# Side-chain changes at a minibinder interface with a nucleotidyl transferase domain

The starting design is a helical minibinder of 91 residues, set against a polymerase nucleotidyl transferase domain-containing protein from unclassified Betaproteobacteria.

Target sequence: MATDIVPIIAKMVRRIVRSCSPEKVILFGSHATGRADSDSDVDLLVVMKAVKSKARQEVALRMALRDFAIPKDIVVTTAEEFEWRKNVAGTIERPADRYGQVLYEKG

Starting design: MVSKKEIKKREKKFIKERDKFLEELKKKSFNSFREFFKYVDREAHRLNKKYFGGGSGPPELVEAGKKRWAEFMDKALEILFKKFPELLNKN

Modelled complex:
Amino acid sequence: MATDIVPIIAKMVRRIVRSCSPEKVILFGSHATGRADSDSDVDLLVVMKAVKSKARQEVALRMALRDFAIPKDIVVTTAEEFEWRKNVAGTIERPADRYGQVLYEKG
Amino acid sequence: MVSKKEIKKREKKFIKERDKFLEELKKKSFNSFREFFKYVDREAHRLNKKYFGGGSGPPELVEAGKKRWAEFMDKALEILFKKFPELLNKN
């Protein structure tokens, strides 16, 4: 069976939601724009209401997702940071807002 | 179909290359935890494709690949916590 990334991404998002109850999860990068190949990372921006340490939260999410045998890039931001960073060139939030796909949104 | 013997052979080769990589990983420098995991994921992906078909093929081979990937990540996380704890203190 050929690898179909869409069901895998859906499972990853469900696990992220259970793990940290985010406000939003956005797929960005090549998988969001249709330019992905078999070596492409799955790039997910996890928007949280608050976080004590982005690095520690990102590590926790990678631990929760460690059995998904695909390259992945998990980036944590806050809702407050997302709102202003999406307007700043060079941020991850800007292309995620402009070209990303919202895969989960709370409420 | 792939035999249990062939799977064990591939697992042994994967583990040998993984362990060599993990020793080199301990010697590297990283500016962020994201850079650390991009480096780790690149190798895990290469080895998963090389020895387990990269998610394609017989189910038993795919499952072996998932198991070895999870173990690879567990060992990389151990190195992160022990050798690069400063990367976890960034906000």

The binder's second helix lies across the target's strand residues K72 to V75 and neighbouring loops, pairing with D39, D41, R62 and D73. Its third helix follows the target's helical V59, R62 and M63 into the loop from R66 to P71, and its fourth reaches target R56.

All structures and effects on binding described here are computed, not measured. Each candidate is made from and compared with the parent, the best design up to that point. Mutations always refer to the binder.

## 1. K38A and W69F

Binder K38 forms salt bridges with target D41 and D73, while W69 covers target A69 to P71 and hydrogen-bonds to the F68 backbone. The predicted result is a large loss of binding. A38 makes no lasting contact, and F69 touches only target F68 and A69. Removing both a charge and the indole's hydrogen-bond donor may explain this, though their shares cannot be separated.

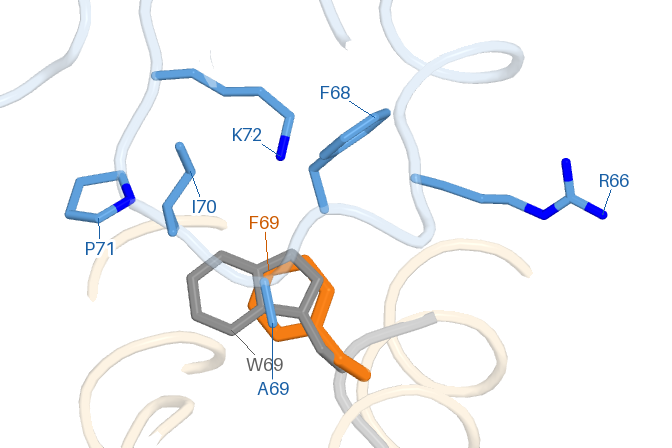
W69F beside target R66 and F68 to K72, with the old side chain gray, the new one orange and the target blue. The close-ups each come from a single predicted structure, whose polar contacts are dashed; only those that persist from model to model count as bonds in the text.

## 2. W69Y and N89E

Binder W69 sits on the target loop, and N89 hydrogen-bonds to target R56. The pair is predicted to be strongly unfavorable. Y69 bonds to the target's I70 backbone but no longer packs against I70 or P71, and E89 fails to engage R56 despite its complementary charge. Tyrosine, like phenylalanine, may be too small to span this loop.

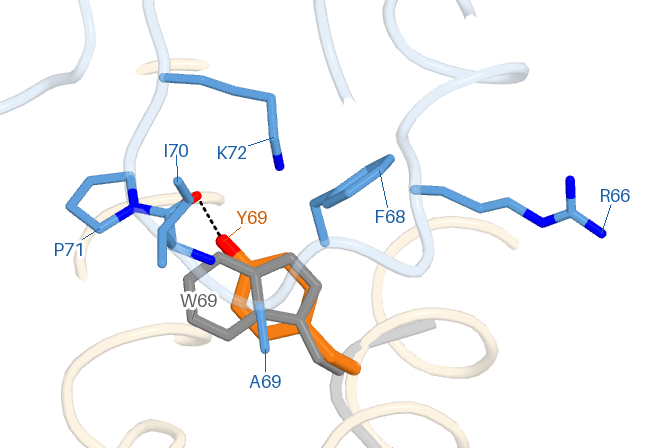
W69Y beside target R66 and F68 to K72.

## 3. R34K, L88T, N89L and K90F

Binder R34 pairs with target D73 and rests on V75. Binder L88 lies against target R56 and V59, N89 bonds to R56, and K90 grazes S53 to A55. The modelled grip loosens greatly. No reliable placement emerges, so the cause cannot be traced to particular contacts.

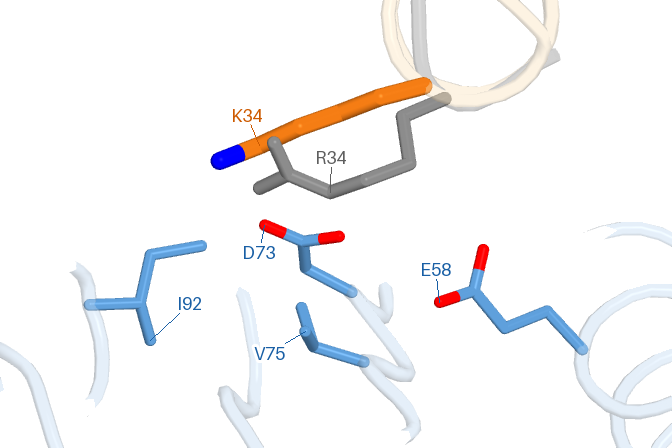
R34K laid onto the parent's pose, with target E58, D73, V75 and I92.

## 4. N48Q, G57S, M73I and D74N

Binder M73 packs against target R66, and D74 forms a salt bridge with it; N48 only brushes target A69, and G57 has no regular partner. Predicted binding falls below the parent's. I73 still meets R66, and N74 exchanges the salt bridge for a hydrogen bond. These modest differences do not identify the cause.

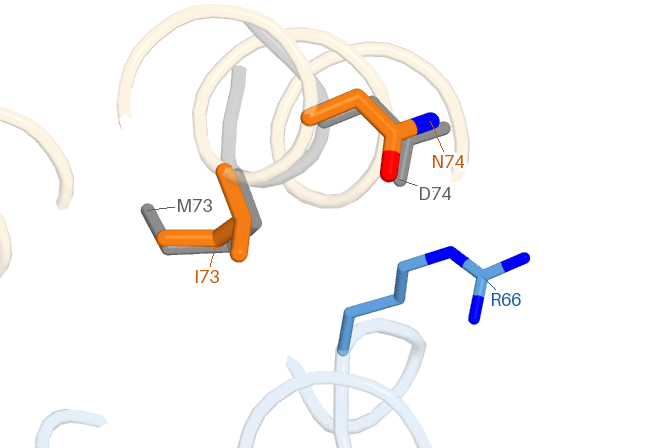
M73I and D74N beside target R66.

## 5. F33W, R34E, F37L and L87F

Binder F33 covers target E58, V59 and R62, R34 pairs with D73, F37 leans on R62, and L87 skims A55. The set is computed to be highly unfavorable, and the complex has no dependable geometry. Glutamate would plausibly be repelled by target D73, although the other mutations may contribute.

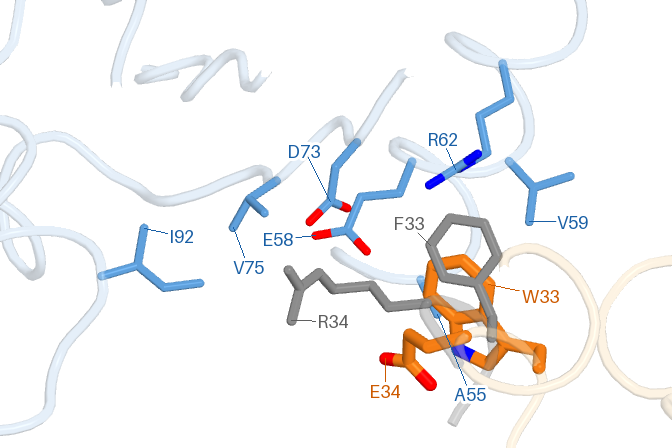
F33W and R34E with target A55, E58, V59, R62, D73, V75 and I92.

## 6. A70K, M73Q, L77F and N89D

Binder A70 and M73 touch target R66, L77 touches M63, and N89 bonds to R56. The predicted grip tightens, and this candidate becomes the parent.

F77 reaches across target R62, M63 and R66, and D89 forms a salt bridge with R56. Q73 stays against R66, while K70 packs against R66 and D67 despite sharing the arginine's charge. Binder W69 also gains a bond to the R66 backbone. Broader packing and the new charge pair are plausible contributors, but no mutation is tested alone.

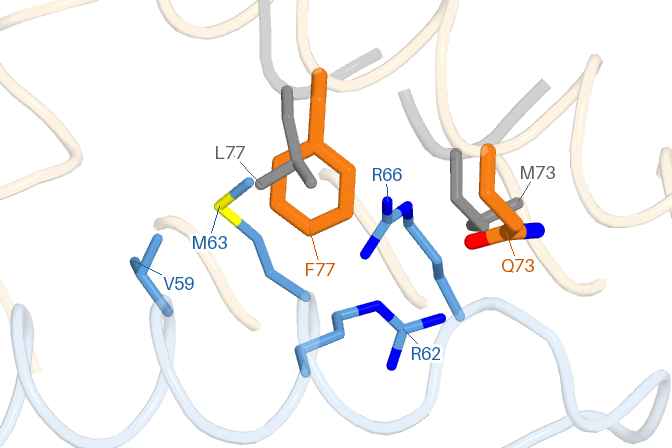
L77F and M73Q with target V59, R62, M63 and R66.

## 7. K38Y, K70A, Q73W and D89I

In the new parent, K38 only grazes target D41 and D73, K70 and Q73 lie against R66, and D89 pairs with R56. The outcome is a large predicted loss, with no trustworthy arrangement of the chains. Isoleucine cannot keep the salt bridge and the new aromatics may crowd the interface, but both explanations are conjecture.

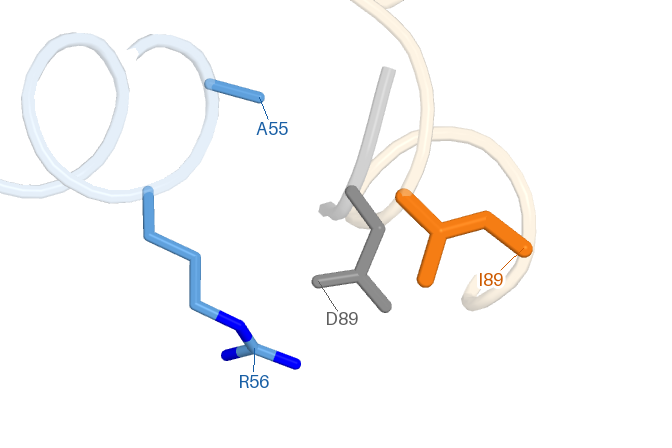
D89I laid onto the parent's pose, with target A55 and R56.

## 8. F37N, S56N, K66L and F77H

Binder F37 rests on target R62, and F77 spans R62, M63 and R66. Binder S56 and K66 make glancing contact with the target's N-terminus and A69, respectively. These mutations are unfavorable for predicted binding. N37 adds hydrogen bonds to target R62 and the K72 backbone, but H77 keeps only M63, which binder F81 leaves. Polar groups may compensate poorly for hydrophobic cover here.

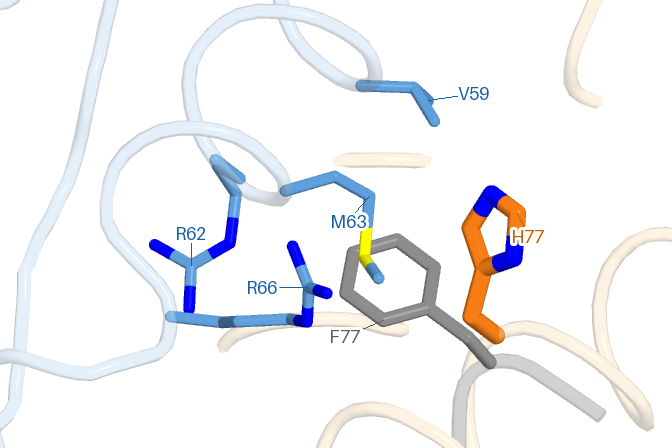
F77H with target V59, R62, M63 and R66.

## 9. G55S and V62I

The backbone of binder G55 bonds to target T3, whereas V62 has no persistent target contact. The modelled grip is essentially unchanged, and the parent stays. S55 merely brushes T3 and I62 remains unengaged, suggesting that this peripheral bond matters little.

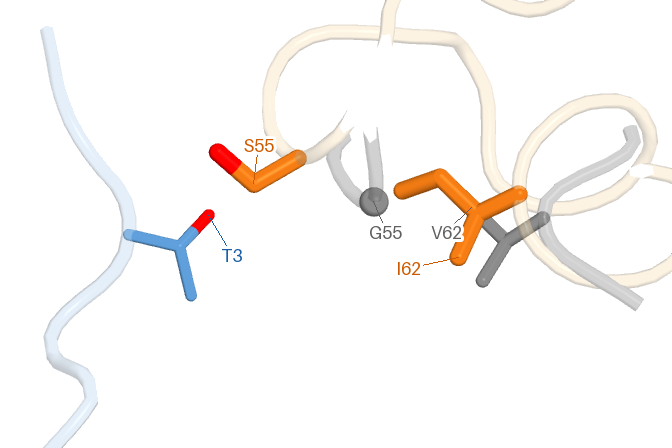
G55S and V62I, with target T3.

## 10. F37E and F77V

Both binder phenylalanines touch target R62, and F77 also covers M63 and R66. Predicted binding drops far below the parent's. E37 gains a salt bridge with R62, but V77 reaches only M63, and binder Q73 and L88 lose packing against R66 and V59, respectively. The charge pair apparently cannot make up for removing both rings.

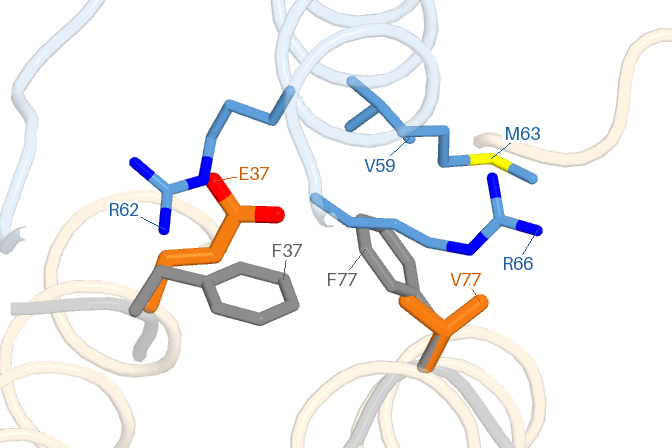
F77V and F37E with target V59, R62, M63 and R66.

## 11. F33N and D74N

Binder F33 lies on target E58, V59 and R62, and D74 pairs with R66. The combination is predicted to be favorable and is carried forward as the parent.

N33 hydrogen-bonds to target E58 while still touching V59, and N74 hydrogen-bonds to R66. Binder L80 now meets V59, and the L88 backbone bonds to S53. A small amide may suit the acidic E58 better than a phenyl ring does. D74N also appeared in the weaker candidate 4, so its effect remains unresolved.

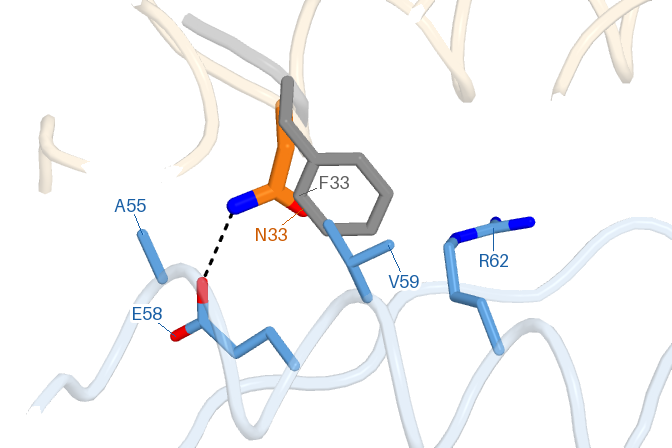
F33N with target A55, E58, V59 and R62.

## 12. F37L, H45T, F77Y and L87I

Binder F37 touches target R62, F77 now extends from V59 to R66, and L87 skims A55. Binder H45 bonds to target D39 and the S38 backbone and rests on P71. The predicted grip loosens. L37 keeps R62, and Y77 adds bonds to the target's R62 and M63 backbone while leaving V59. T45 scarcely reaches D39 or P71, so the loss of histidine's bonds is a plausible cause.

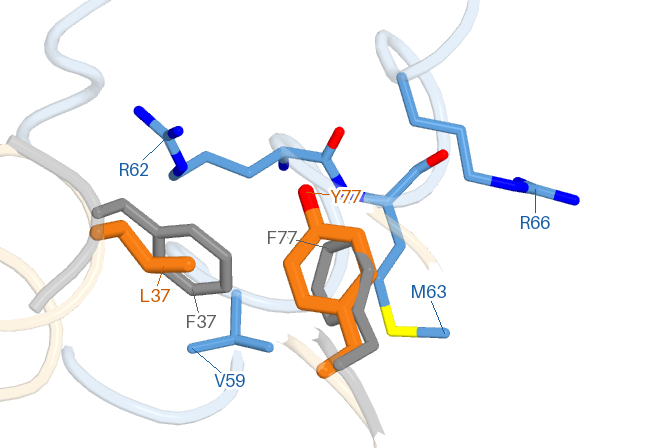
F77Y and F37L with target V59, R62, M63 and R66.

## 13. F37I, K38I, N48L and L80E

Binder F37 meets target R62, K38 pairs with D41, N48 brushes A69, and L80 packs against V59. The computed result is a large loss, without a credible docking arrangement. Hydrophobic isoleucine facing an aspartate, and glutamate facing a valine, are both possible mismatches.

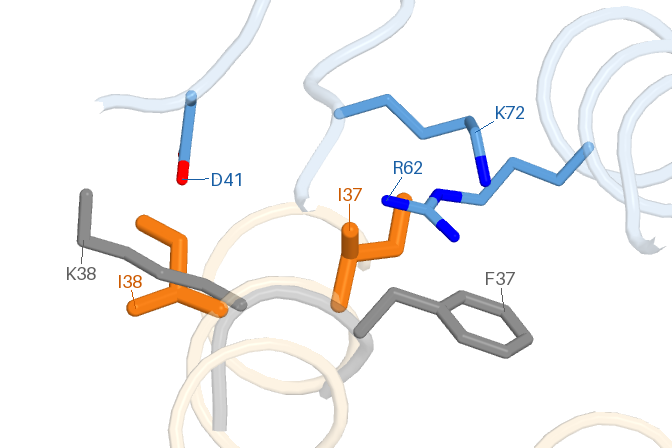
F37I and K38I laid onto the parent's pose, with target D41, R62 and K72.

## 14. N33V, F37Y, H45Q and N74M

Binder N33 bonds to target E58, H45 to S38 and D39, and N74 to R66, while F37 rests on R62. The set is unfavorable for modelled binding. Y37 keeps R62 and Q45 keeps S38 and P71, but the bonds to target E58, D39 and R66 disappear. Binder F77 also withdraws from R62 and R66. The loss may be spread across these sites.

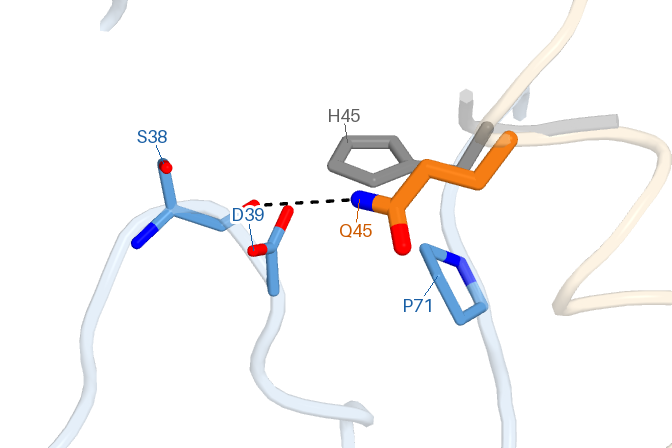
H45Q with target S38, D39 and P71.

## 15. F37H and K38H

Binder F37 packs against target R62, and K38 forms a salt bridge with target D41. The predicted grip stays about the same, and the parent is retained. H37 still lies on R62 and H38 hydrogen-bonds to D41, so imidazole seems able to serve as both flat surface and polar partner.

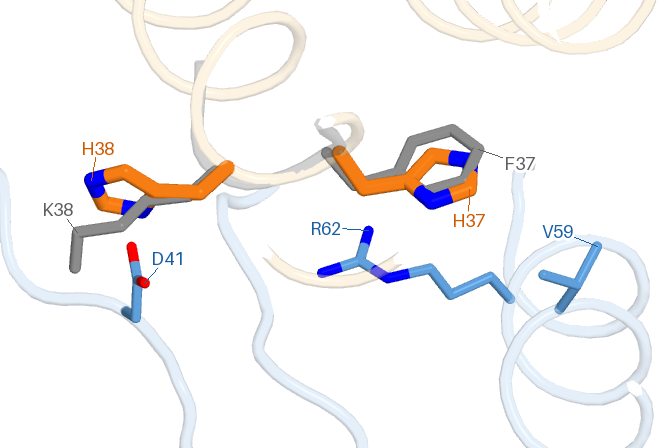
F37H and K38H with target D41, V59 and R62.

## 16. K70M and F77L

Binder K70 lies against target R66 and D67, and F77 covers V59, R62, M63 and R66. The prediction is parity with the parent, which is kept. M70 preserves the packing without a like charge beside R66, L77 touches only M63, and binder Q73 gains a bond to R62. Either these changes offset one another, or the ring at position 77 matters less than its contacts suggest.

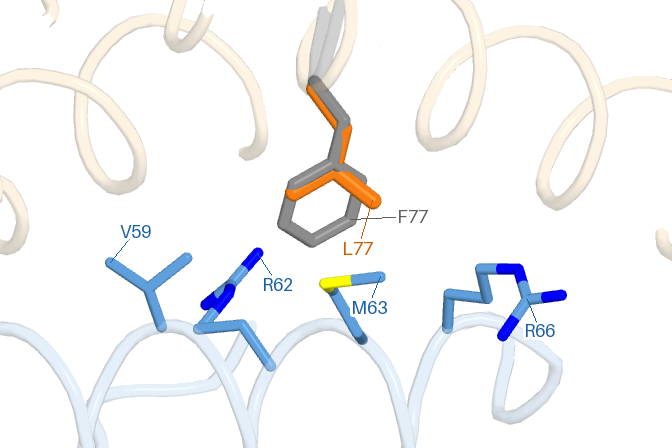
F77L with target V59, R62, M63 and R66.

## What the target favors

The best design is candidate 11, which carries F33N, A70K, M73Q, D74N, L77F and N89D. Its interface is modelled with confidence, and its predicted binding is far better than the starting design's.

Final design: MVSKKEIKKREKKFIKERDKFLEELKKKSFNSNREFFKYVDREAHRLNKKYFGGGSGPPELVEAGKKRWKEFQNKAFEILFKKFPELLDKN

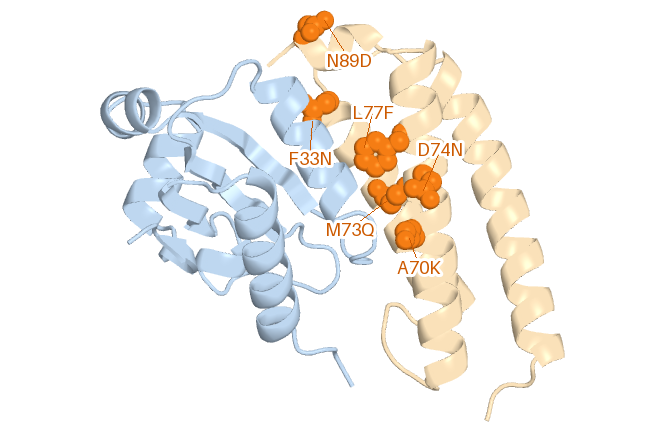
The final complex, with the target pale blue, the binder pale orange and side chains that differ from the start as orange spheres.

Because mutations came in groups, preferences at single positions are inferences. Along the binder's second helix, the predictions favor polar partners for the target's acidic residues: N33 for E58, R34 for D73, lysine or histidine at 38 for D41, and H45 and K49 for D39. Target R62 is met by binder D41 and a flat ring, phenylalanine or histidine, at 37.

On the third helix, they favor tryptophan at 69 over the target loop from F68 to P71. Hydrophobic residues at 77, 80 and 81 cover target V59 and M63, with phenylalanine at 77, or leucine when accompanied by M70. Target R66 accepts lysine or methionine at 70, Q73 and N74. On the fourth helix, L88 and D89 supply packing and a complementary charge for target R56.

The predictions argue against smaller rings at 69, replacing R34 or H45, nonpolar residues at 38 or 89, and charge at 80. They also disfavor trading the rings at both 37 and 77 for smaller or more polar groups, even when new hydrogen bonds or salt bridges result.